Substitutions in a minibinder against a HIT domain-containing protein

The target was a HIT domain-containing protein, represented by this sequence: MSCLICERIQWIEKEKNPYFVAELDTGYAVIGDHQYFKGYSLFLCKEHKSELHMLRPTFKRTFLMEMSLVAEAVQKAFGAEKMNYELLGNGDSHMHWHLFPRKENDAPIKGPVWWVDREDMFAEEVKPAEDELEKLRDRLRAEIERLITAR

The starting binder was a helical miniprotein of 68 residues: MSEELKQFAAETRQRLAEAEDPLYRATLQDILREYREYAASGESTPESDAELLHSQKIYLRMYERFFQ

The site centered on a helical stretch of the target that included P57, T58, F59, R61, T62, M65, E66 and L69. Around it lay the target's loop residues D25, T26, K46, R56 and R151, along with the helical residue I148. The binder met this surface with its second and third helices. All structures here were computed, and every verdict on binding came from a prediction about the interface rather than from a measurement. Each variant carried one substitution and was compared with the reference, the best design up to that point.

The binder bearing S to N at position 55 was predicted to underperform the reference by a wide margin. S55, in the third helix, had hydrogen-bonded to target T58 and to the backbone of target F59. Asparagine lay against F59 without those bonds, and binder I58 lost its own contact with F59. The larger polar side chain probably fitted poorly where the helices came close.

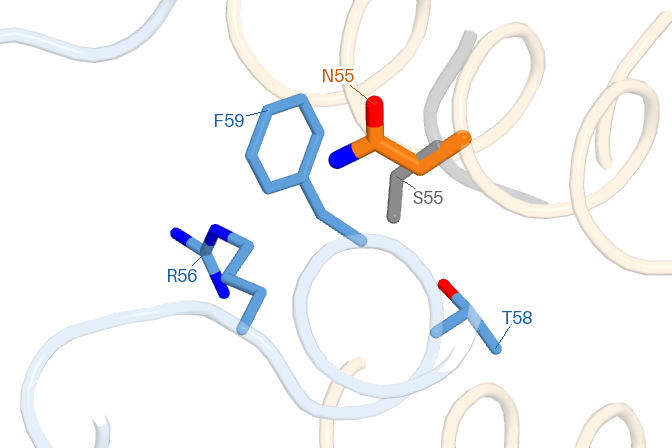
S to N at binder position 55, with the old side chain in gray, the new one in orange and target R56, T58 and F59 in blue. Here and below, any dashes link polar atoms that lie close in one sampled model; the discussion ignores those that don't recur across predictions.

When L to Y was tried at position 52, modelled binding dropped sharply. L52 had rested against target R56, whose long side chain offers a nonpolar stretch below its charged tip. With tyrosine, the binder could not be placed reliably on the target. The rigid ring may have been too bulky for the space that leucine occupied.

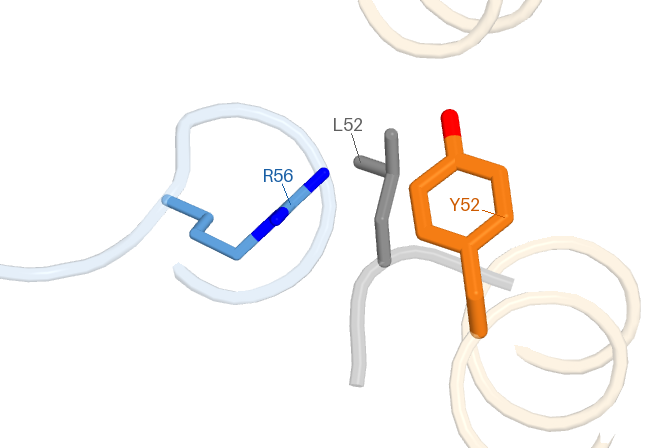
L to Y at binder position 52, beside target R56.

Y to I at position 59 was, by prediction, a severe impairment. Y59 had packed against target T58 and R61, and the variant had no dependable binding geometry. A short, branched side chain presumably could not cover the surface reached by the aromatic ring.

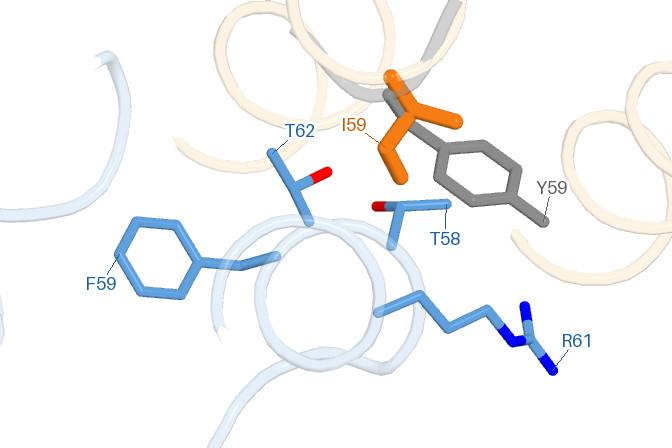
Y to I at binder position 59, overlaid on the reference pose, with target T58, F59, R61 and T62.

Changing R to L at position 65 made the binder's computed hold much looser. R65 had formed a salt bridge with target D25, an interaction unavailable to leucine. The variant's placement was uncertain, so the lost charge pairing was only a plausible cause.

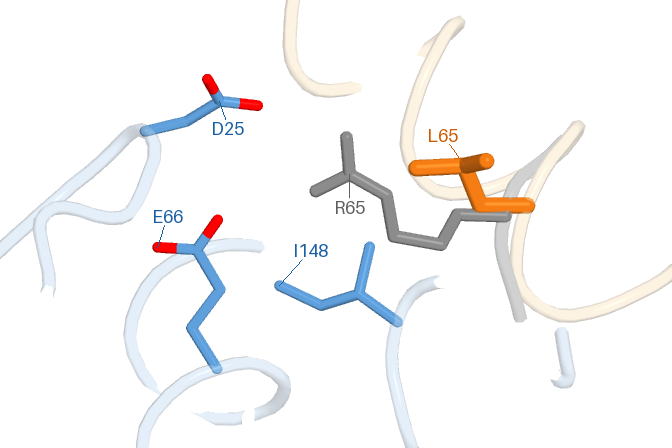
R to L at binder position 65, near target D25, E66 and I148.

H to Y at position 54 left a far weaker binder in the prediction. H54 had made no consistent contact with the target, and the tyrosine variant yielded no trustworthy complex. The contacts did not explain this loss.

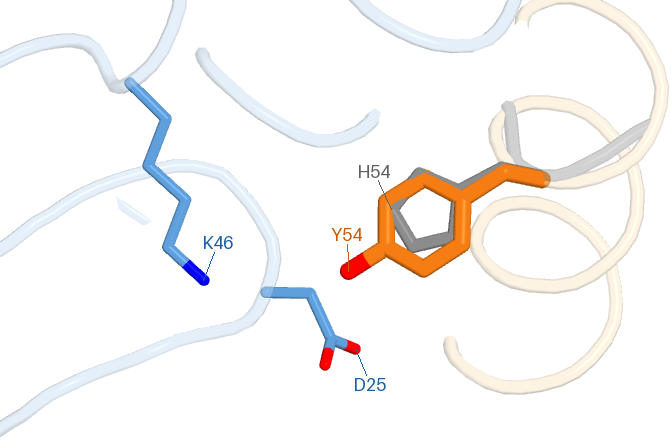
H to Y at binder position 54, overlaid on the reference pose, with target D25 and K46.

The variant with E to Y at position 34 fell far short of the reference in predicted binding. From the second helix, E34 had packed against target P57 and T58 and hydrogen-bonded to both the side chain and backbone of T58. A carboxylate is well suited to the exposed backbone NH groups near the start of a helix. Tyrosine probably could not reproduce that arrangement, and no clear binding mode emerged.

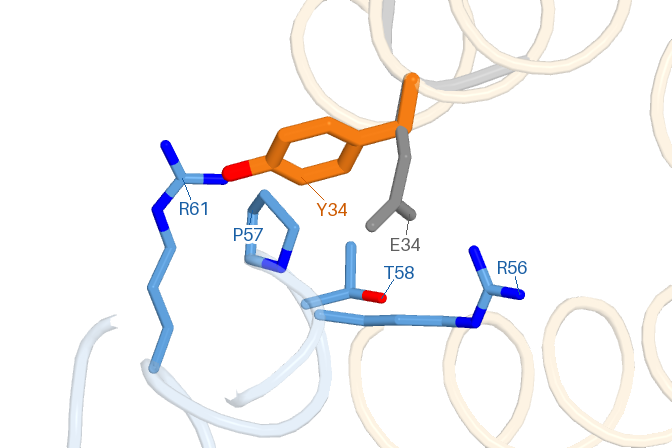
E to Y at binder position 34, overlaid on the reference pose, with target R56, P57, T58 and R61.

With E to Q at position 34, modelled binding also fell steeply, and the complex was again ill defined. Glutamine has nearly the shape of glutamate, but is neutral and replaces an accepting oxygen with a donor group. Together, the substitutions at this position suggested that the site around target T58 favored the carboxylate itself.

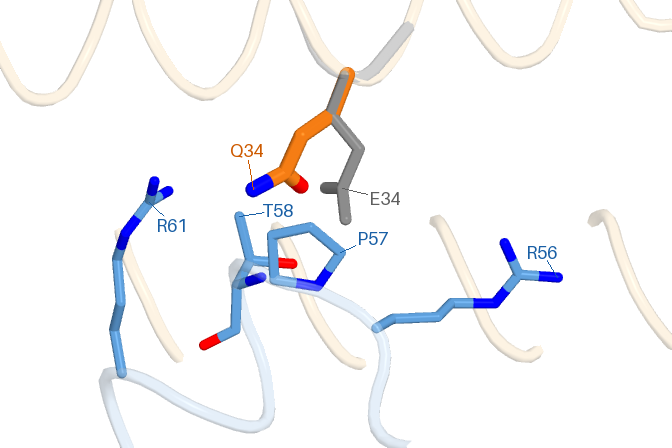
E to Q at binder position 34, overlaid on the reference pose, with target R56, P57, T58 and R61.

M to E at position 62 amounted to a major predicted impairment. Binder M62 had nestled against target T62 and M65, whereas the variant found no convincing position. Burying a charge against this largely nonpolar patch would be expected to be costly.

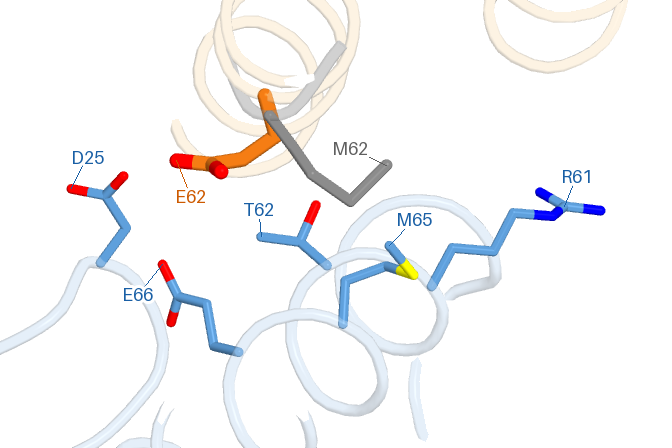
M to E at binder position 62, with target D25, R61, T62, M65 and E66.

The effect of Y to W at position 38 was a looser computed hold. Both rings only grazed target R56 from the second helix, so the contacts offered no clear reason. None of the substitutions so far was kept, and the starting design remained the reference.

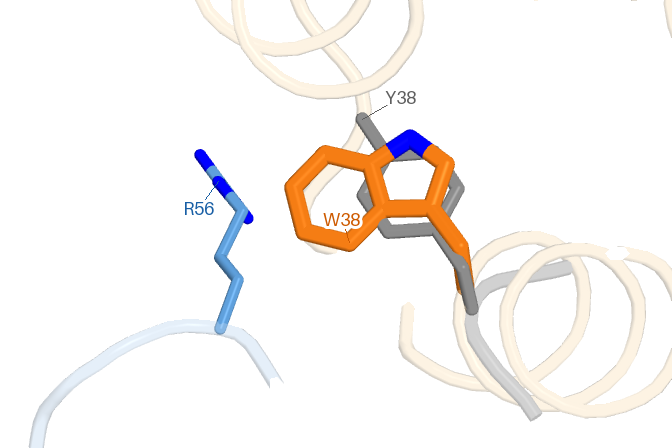
Y to W at binder position 38, beside target R56.

Q to M at position 56 made the design a stronger predicted binder. Methionine, like glutamine before it, only brushed target T58, and the salt bridge between binder D30 and target R61 disappeared. These contacts did not account for the gain, although methionine may have helped the third helix form or pack. The variant with M56 became the reference.

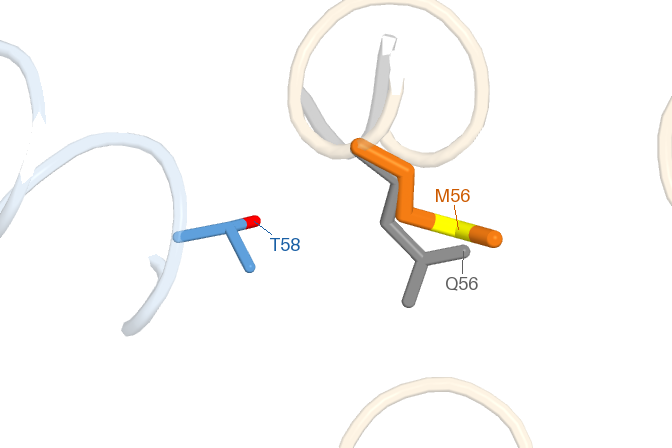
Q to M at binder position 56, beside target T58.

The binder carrying S to A at position 55 underperformed this new reference in the prediction. Alanine touched target F59 but lacked the hydroxyl that had bonded to target T58 and the F59 backbone. A new salt bridge between binder E34 and target R56 evidently did not compensate. Since both a larger and a smaller residue had fared worse, serine appeared to supply a useful combination of small size and hydrogen bonding, and it was retained.

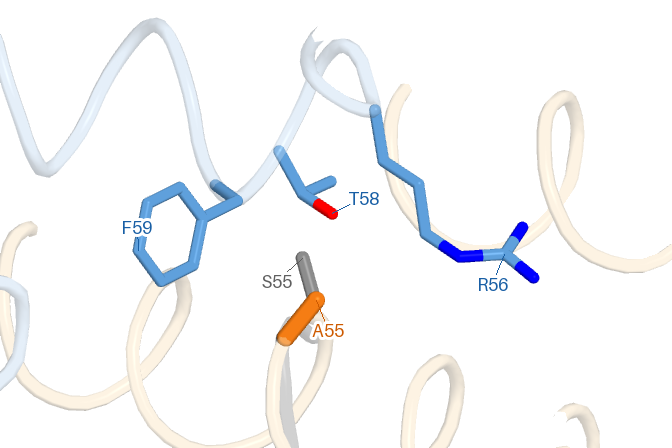
S to A at binder position 55, with target R56, T58 and F59.

When R to Q was tried at position 65, computed binding declined. In this reference, R65 formed salt bridges with target D25 and E66 and lay against target I148. Glutamine made only glancing contact with target I148 and R151. Binder D30 regained its bridge to target R61, but the loss of positive charge beside the acidic residues probably mattered more, and R65 stayed.

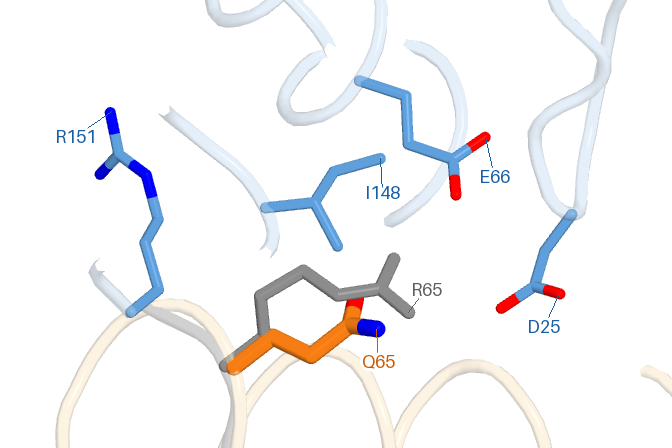
R to Q at binder position 65, with target D25, E66, I148 and R151.

H to Y at position 54, now made alongside M56, was a predicted improvement. Histidine had scarcely reached target D25, whereas the longer tyrosine hydrogen-bonded to the D25 backbone and to target K46. The bridge from binder D30 to target R61 also returned. The added bonds to the target's loops plausibly contributed to the gain, and the design with Y54 and M56 became the reference.

The same substitution had been strongly unfavorable in the starting design, which differed only at position 56. The contacts did not reveal how the positions were coupled, but the comparison showed that a verdict reached in one sequence need not hold in another.

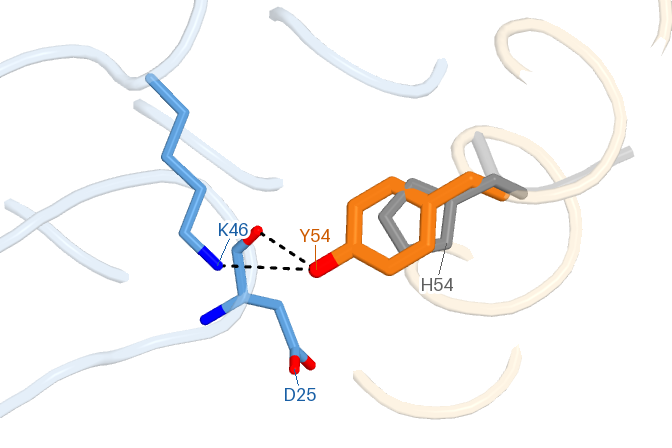
H to Y at binder position 54, with target D25 and K46.

Changing M to L at position 62 loosened the predicted hold. Leucine still packed against target T62 and M65, but binder R65 lost its salt bridge with target E66. Nonpolar character alone therefore seemed insufficient. The flexible, unbranched methionine may have fitted this patch while leaving its neighbors better placed, and it was kept.

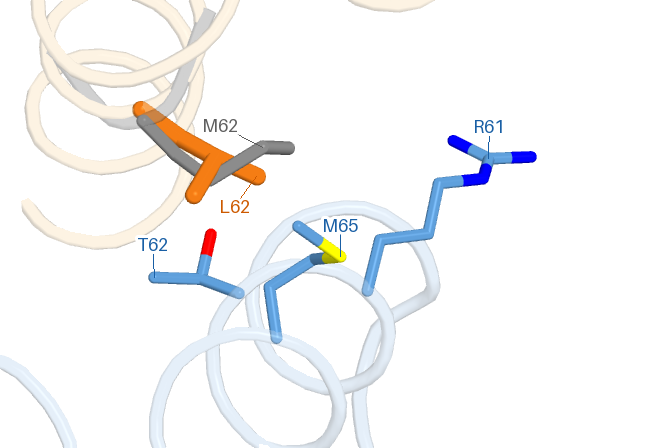
M to L at binder position 62, with target R61, T62 and M65.

R to M at position 65 produced a much weaker binder, as modelled, and was discarded. In the current reference, R65 paired with target E66 and leaned against target R151. Methionine packed against target I148 and R151 but could form no salt bridge. Leucine, glutamine and methionine had now all done worse than arginine, which pointed to the positive charge as the feature they lacked.

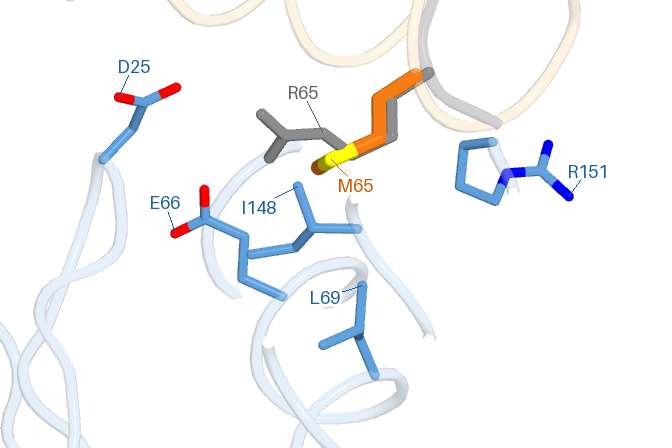
R to M at binder position 65, with target D25, E66, L69, I148 and R151.

The variant bearing E to I at position 51 was predicted to bind less well than the reference. E51 had only skimmed target R56, and isoleucine made similarly marginal contact with target E47 and R56. These contacts explained little, though a nonpolar residue may have been ill suited to this charged edge. E51 remained.

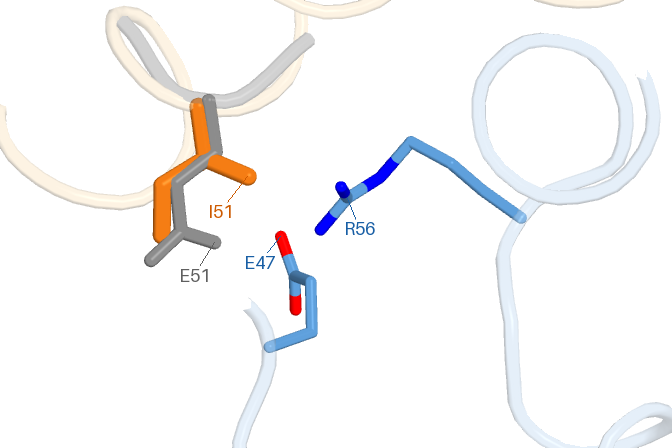
E to I at binder position 51, near target E47 and R56.

With D to R at position 30, modelled binding dropped steeply. D30, in the second helix, had formed a salt bridge with target R61, and the variant could not be positioned with any certainty. The bridge had been lost earlier in a variant that improved, so its absence alone was an unlikely explanation. Repulsion was more plausible, especially as binder R33 had already been close to target R61 in the starting design. D30 was kept.

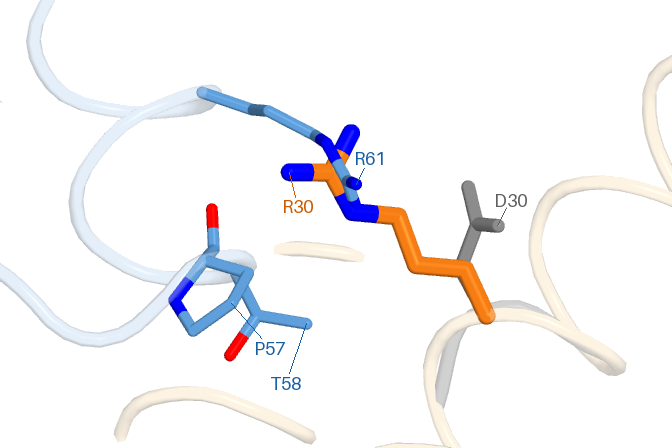
D to R at binder position 30, overlaid on the reference pose, with target P57, T58 and R61.

S to N at position 48 made no appreciable difference to predicted binding. Either side chain lay just within reach of target R56, consistent with a peripheral position that tolerated the exchange. The reference was unchanged.

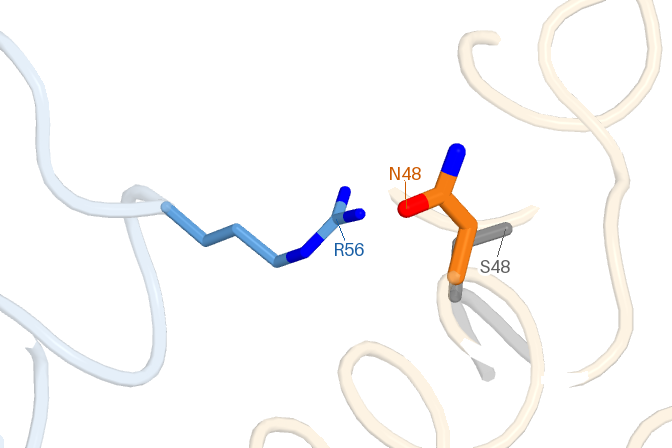
S to N at binder position 48, beside target R56.

The best design overall combined Q to M at position 56 with H to Y at position 54. It was predicted to bind far better than the starting design, and its interface was modelled with confidence.

Its sequence was: MSEELKQFAAETRQRLAEAEDPLYRATLQDILREYREYAASGESTPESDAELLYSMKIYLRMYERFFQ

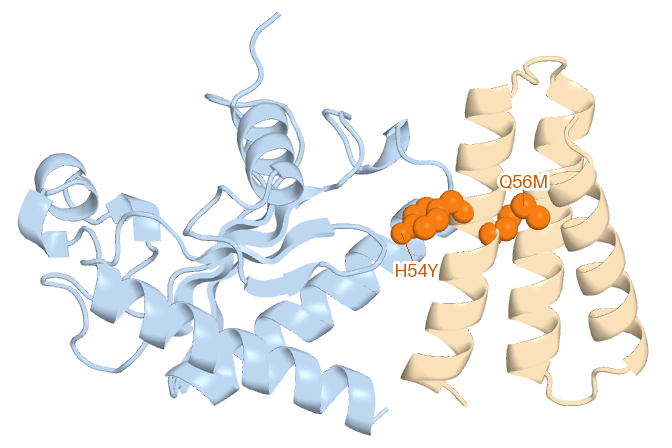
The final complex, with the target in pale blue, the binder in pale orange and the substituted binder side chains Y54 and M56 as orange spheres.

The predictions favored a binder that met target T58 and F59 with closely matched polar groups: a carboxylate at binder position 34 and a small hydroxyl at position 55. Around these, they favored leucine at 52 against target R56, tyrosine at 59 against target T58 and R61, and methionine at 62 against target T62 and M65. Binder I58, F66 and F67 extended the nonpolar face, and binder R61 paired with target D25, although these positions were never varied.

At the edges, the predictions favored complementary charges, with aspartate at binder position 30 facing target R61 and arginine at 65 near target D25 and E66. Methionine was preferred to glutamine at 56, and tyrosine at 54 helped only in its company. The changes to avoid, on this computed evidence, were removing the charge at binder position 34 or 65, reversing it at 30, introducing it at 62, and altering the size or shape of the side chains at 52, 55, 59 and 62. Tryptophan at 38 and isoleucine at 51 were also disfavored, despite their marginal contact with the target.